Designing a minibinder for a Nostoc MpsC domain protein

The target is the Na+-translocating membrane potential-generating system MpsC domain-containing protein from an unclassified Nostoc.

Target sequence: MNLDIFIQELTETIKSGTEEGILKLIYFSDNAFEEFNNLGGGNVFKKMLVLPFISFKDKDLQVTISEVKLSESDRERFLKKLADKVQLECIANLTYQDKYTNISVSAPIGKIDDIYKLVFF

Starting binder: MRDYPWFKIPERVAPRVRRRRFRVGRAPLELLRFRDPEEDSVTFALAAFDRRGEVLAAYGITFPR

All structures and binding effects described here are computed predictions, not measurements.

1. Problem: The starting binder has no reliably modelled position on the target, so its Tyr59, in strand 4, has no assignable partners. What does removing the hydroxyl with Y59F do? Solution: Predicted affinity is essentially unchanged, and the start remains the incumbent, the best design so far. The variant cannot be placed reliably either.

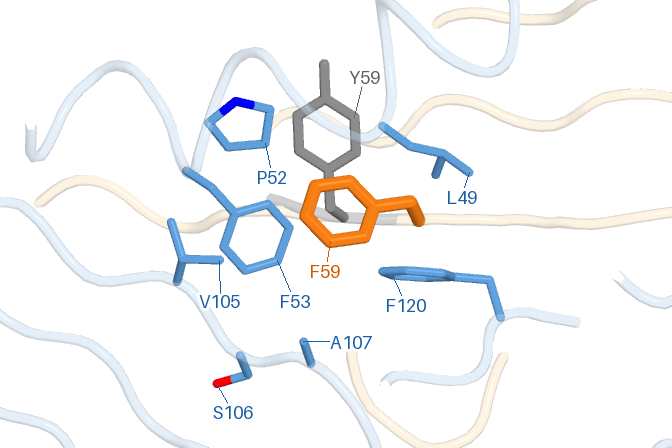
Y59F is shown with the old side chain gray, the new one orange and target residues, including Leu49, Pro52 and Phe120, blue. Only one of the repeated predictions is pictured each time, with dashes for its possible hydrogen bonds; the description keeps to bonds found in a majority of the models.

2. Problem: Binder Pro64, in strand 4, also lacks assignable partners. How does P64R fare? Solution: The variant outperforms in silico and becomes the incumbent. Arg64 rests against target Asn102, forms a backbone hydrogen bond with it, and also hydrogen-bonds to target Ser104. Proline has no backbone NH, so replacing it probably helps the strand pair with the target's.

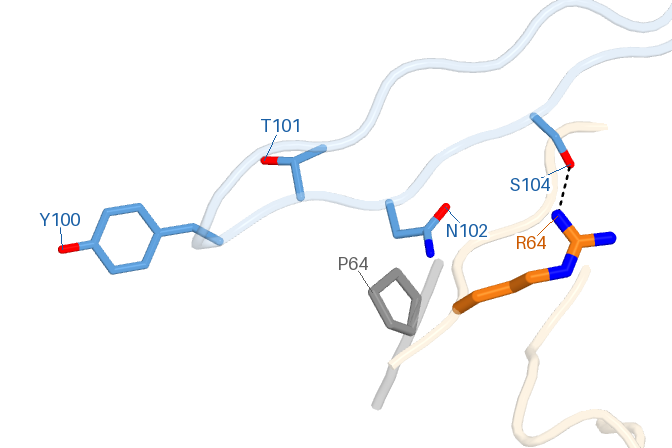
P64R is shown with target Tyr100, Thr101, Asn102 and Ser104.

3. Problem: Binder Arg64 engages target Asn102 and Ser104. What follows from R64K, which keeps the positive charge? Solution: The two designs are about level in silico, so Arg64 stays. Lysine retains the packing and backbone bond with Asn102 but loses the bond to Ser104, suggesting that backbone pairing matters more.

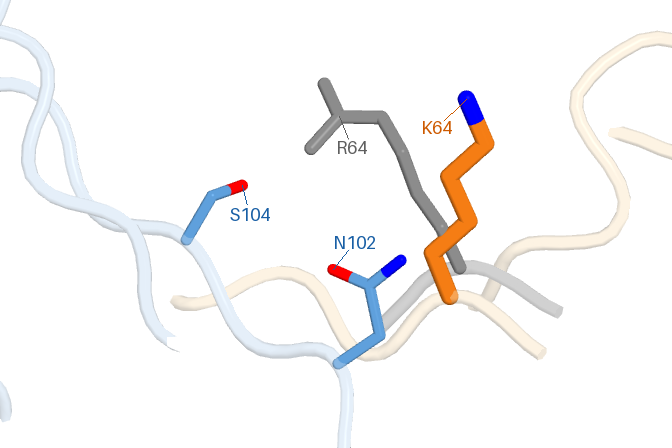
R64K appears beside target Asn102 and Ser104.

4. Problem: Binder Gly60, in strand 4, only grazes target Ser104, Val105 and Ser106. What does G60L change? Solution: Expected affinity holds steady, and Gly60 stays. Leu60 forms a backbone hydrogen bond with target Ser106, while binder Pro5 reaches target Phe121 and binder Trp6 meets target Ser106 and Ala107. Why these additions bring no gain is unclear.

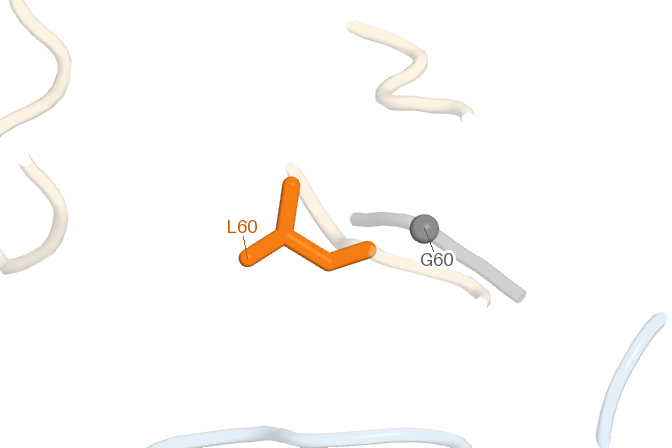
G60L is shown with no target residue near enough to draw.

5. Problem: In binder strand 3, Ala48 nestles against target Phe36, Phe45 and Met48, while binder Phe49 skims Phe36. What happens with A48G and F49W together? Solution: The variant roughly ties in silico and is not kept. Gly48 only brushes target Phe36, and Trp49 just reaches target Phe36 and Leu39. Binder Glu54 moves its salt bridge from target Arg77 to Lys81. Neither swap's separate effect can be read from this.

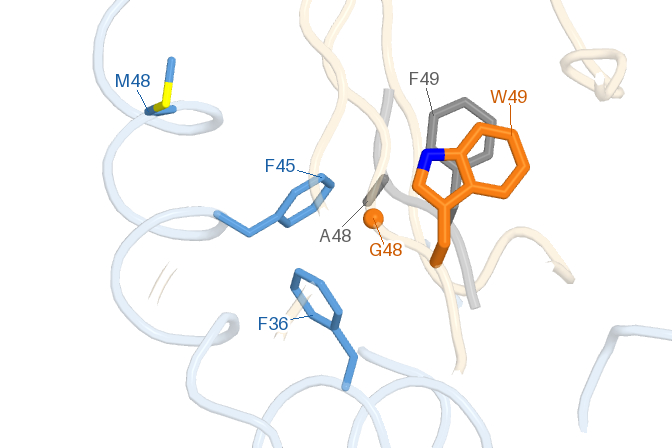
A48G and F49W are shown with target Phe36, Phe45 and Met48.

6. Problem: Binder Ala57, in strand 4, touches target Phe45, Phe120 and Phe121. How does the bulkier A57F compare? Solution: Predicted affinity hardly moves, and the incumbent stands. The ring keeps target Phe45 but trades Phe120 and Phe121 for Met48 and Leu49. Elsewhere, some packing is gained while other packing and salt bridges are lost, so the bulk seems only to redistribute contacts.

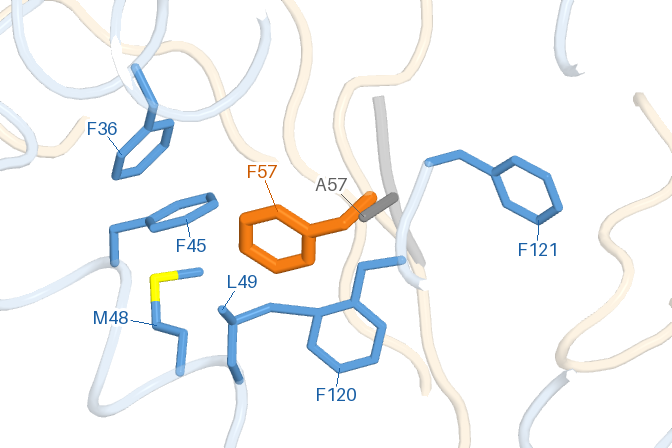
A57F sits among target Phe45, Met48, Leu49, Phe120 and Phe121.

7. Problem: Binder Ala27, in strand 2, lies against target Phe36 and Leu39 and shares a backbone hydrogen bond with the latter. What does A27I do? Solution: This swap is expected to reduce affinity and is dropped. The binder no longer has a dependable placement, perhaps because branched isoleucine cannot fit where the backbones approach so closely.

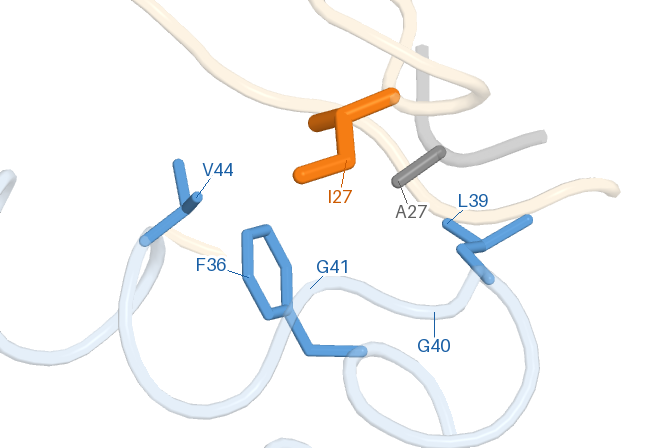
A27I is shown with target Phe36, Leu39, Gly40, Gly41 and Val44.

8. Problem: Pro5, in a binder loop, contacts target Phe78. What is the effect of P5Y? Solution: The swap is expected to enhance affinity and enters the incumbent. Tyr5 touches target Leu70 as well as Phe78, and binder Trp6 gains target Ser106. Broader coverage of this hydrophobic patch may be the reason.

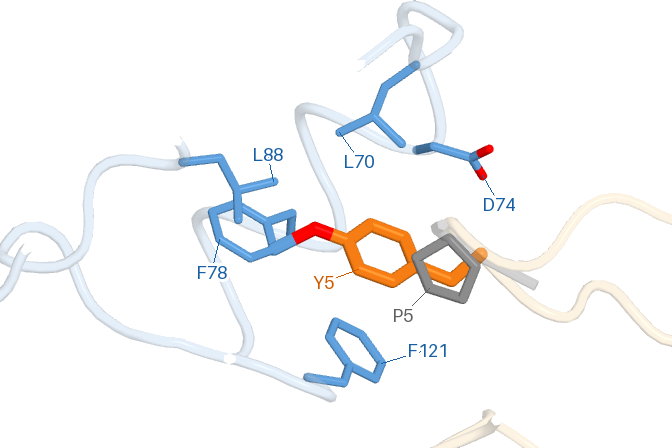
P5Y appears with target residues including Leu70, Asp74 and Phe78.

9. Problem: Binder Ala57 now touches target Phe45 and Phe120. How does A57T fare? Solution: It underperforms in silico, so Ala57 stays. No trustworthy binding arrangement emerges. Threonine's branch and hydroxyl may be hard to accommodate in this particular sequence, but there are no contacts to confirm that.

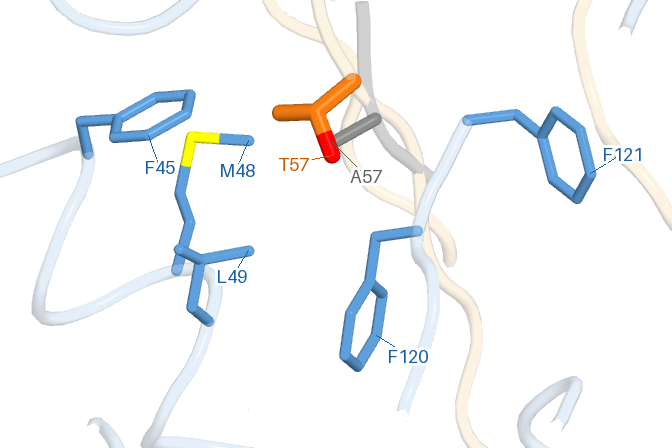
A57T is shown near target Phe45, Phe120 and Phe121.

10. Problem: Tyr4, in the binder loop beside Tyr5, has no consistent target partner. What comes of Y4F? Solution: Reduced affinity is expected, and the variant is set aside. Phe4 meets target Arg77, and binder Trp6 and Glu54 gain packing with target Ile91 and Lys81, respectively. However, binder Tyr5 loses target Phe78, which may outweigh those gains.

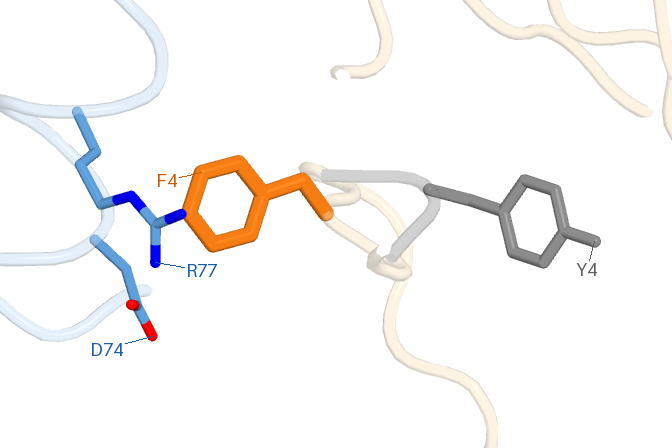
Y4F appears beside target Asp74 and Arg77.

11. Problem: Binder Tyr5 contacts target Leu70 and Phe78, and binder Ala57 contacts target Phe45 and Phe120. What do Y5P and A57T do together? Solution: The pair outperforms the incumbent in silico, and both are carried forward. Pro5 keeps target Phe78, while Thr57 lies against target Phe45 and Phe121 and hydrogen-bonds to the backbone of Phe120. Among other shifts, binder Tyr59 gains target Phe45. Only Thr57 separates this design from variant 2, so threonine appears helpful alongside Pro5 though harmful alongside Tyr5. Perhaps the loop determines whether its hydroxyl can find a partner.

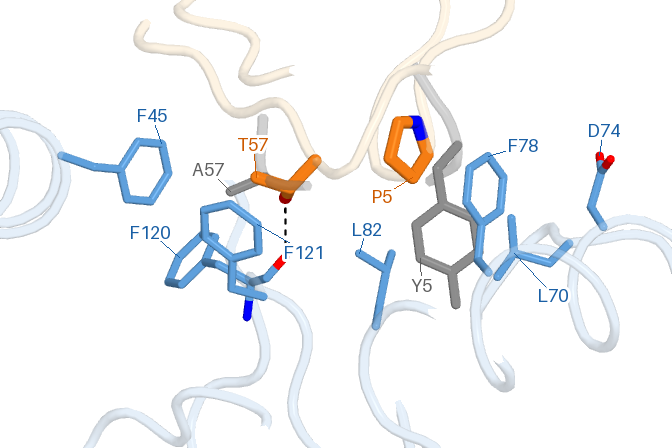
Y5P and A57T are shown with target residues including Phe45, Phe78, Phe120 and Phe121.

12. Problem: Binder Tyr59 now sits among target Phe45, Leu49, Pro52 and Phe120, hydrogen-bonding to the backbone of target Met48 and Leu49. What does Y59F do here? Solution: Enhanced affinity is expected, making this variant the incumbent. Phe59 gives up the hydrogen bonds, keeps the packing and adds packing with target Met48. Salt bridges from binder Asp3 and Asp50 to target Arg77 and Lys81 disappear. The greasy pocket probably prefers a nonpolar ring, a preference that may have been hidden in variant 1, which had no settled placement.

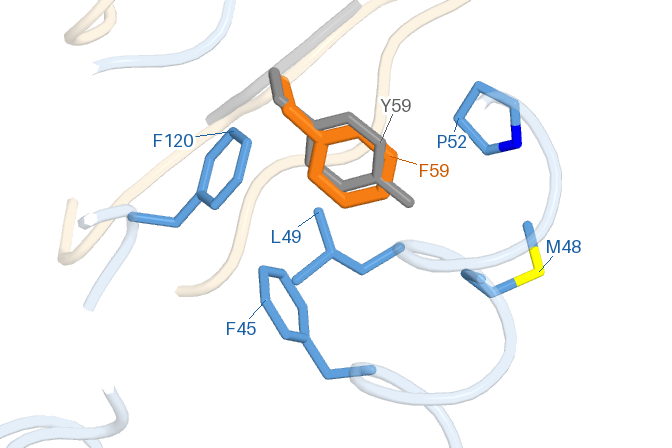
Y59F is shown with target Phe45, Met48, Leu49, Pro52 and Phe120.

13. Problem: Binder Tyr4, now next to Pro5, lightly brushes target Phe78. How does Y4F fare in this setting? Solution: It outperforms in silico and is kept. Phe4 itself only grazes target Lys81, but binder Pro5 gains target Leu70, Asp74 and Ile91, while binder Trp6 loses target Leu88. The swap likely acts through the seating of its neighbour, which would also fit the opposite result beside Tyr5.

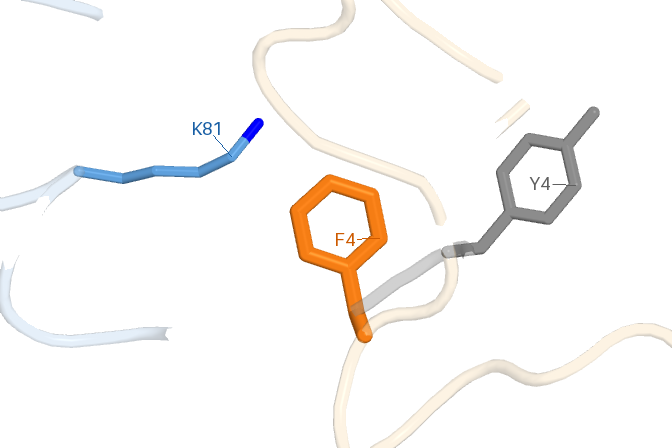
Y4F appears with target Lys81.

14. Problem: Binder Leu29, in strand 2, leans on target Phe36. What does L29F bring? Solution: The swap is expected to enhance affinity and joins the incumbent. Phe29 spans target Phe36, Gly41, Val44 and Phe45, plausibly filling space that leucine leaves open. Other contacts shift too: binder Arg2 gains a salt bridge to target Asp74 while nearing the like-charged Arg77, and binder Leu46 loses target Phe45.

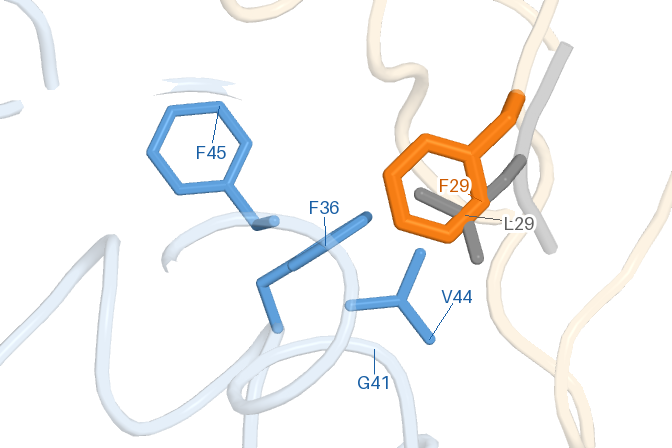
L29F is shown with target Phe36, Gly41, Val44 and Phe45.

15. Problem: Binder Val24, in strand 1, touches target Val44, and binder Leu46, in strand 3, touches target Met48. What results from V24R with L46P? Solution: The variant underperforms severely in silico and is discarded, with no reliable placement. Arginine brings charge to a hydrophobic contact and proline can break a strand, so either or both could be responsible.

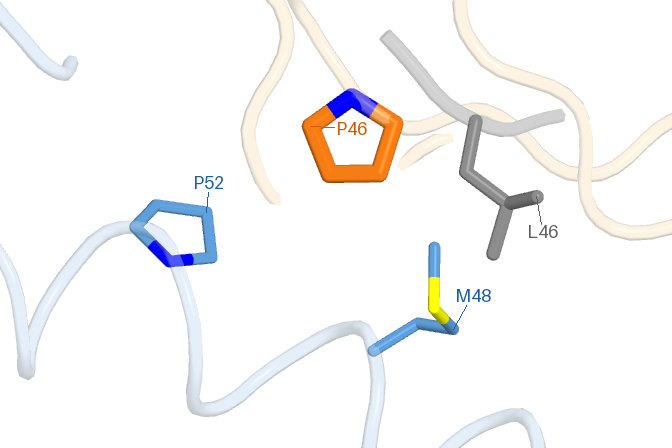
L46P is shown near target Met48 and Pro52, with the variant overlaid on the earlier design's pose.

16. Problem: Binder Thr62, in strand 4, shares a backbone hydrogen bond with target Ser104. How does T62I, another branched residue, compare? Solution: A large reduction in affinity is expected, so Thr62 stays. The binder's position becomes uncertain. The contacts do not explain this, since isoleucine could make the same backbone bond.

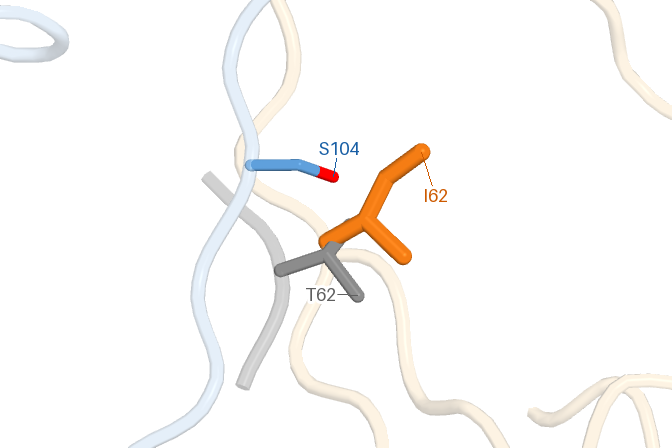
T62I appears beside target Ser104.

The best design overall is variant 14, which carries Y4F, L29F, A57T, Y59F and P64R. It far outperforms the start in silico, and its interface is confidently predicted.

Final binder: MRDFPWFKIPERVAPRVRRRRFRVGRAPFELLRFRDPEEDSVTFALAAFDRRGEVLTAFGITFRR

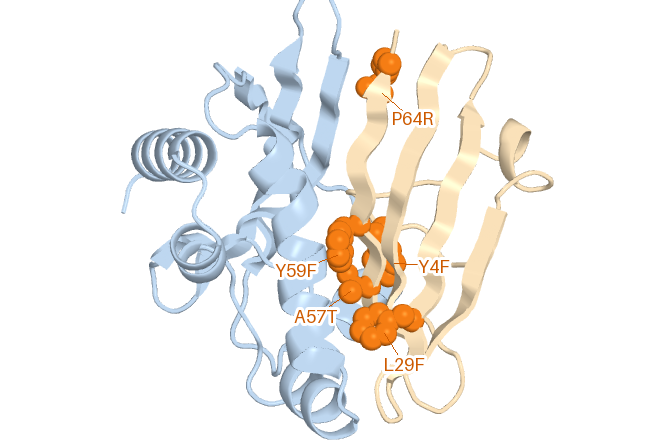
The final complex shows the target in pale blue and the binder in pale orange, with side chains that differ from the start as orange spheres.

The predictions favor a binder that pairs a strand with the target and covers the hydrophobic surface nearby. Binder Thr62 and Arg64 supply backbone bonds to target Ser104 and Asn102, with lysine about as good at 64. Along the same strand, Ile61 covers target Pro52, Ile103 and Val105, and position 59 favors phenylalanine. Around target Phe36, the binder does best with an aromatic ring at 29 and a small side chain at 27.

In the binder's loop, Pro5 and Trp6 cover the patch around target Leu70, Phe78 and Ile91. Binder Phe4 and Thr57 are favored in designs with Pro5 but disfavored with Tyr5, so these positions are best judged together. The predictions also argue against proline at binder position 64, isoleucine at 27 or 62, and the combination of Arg24 with Pro46.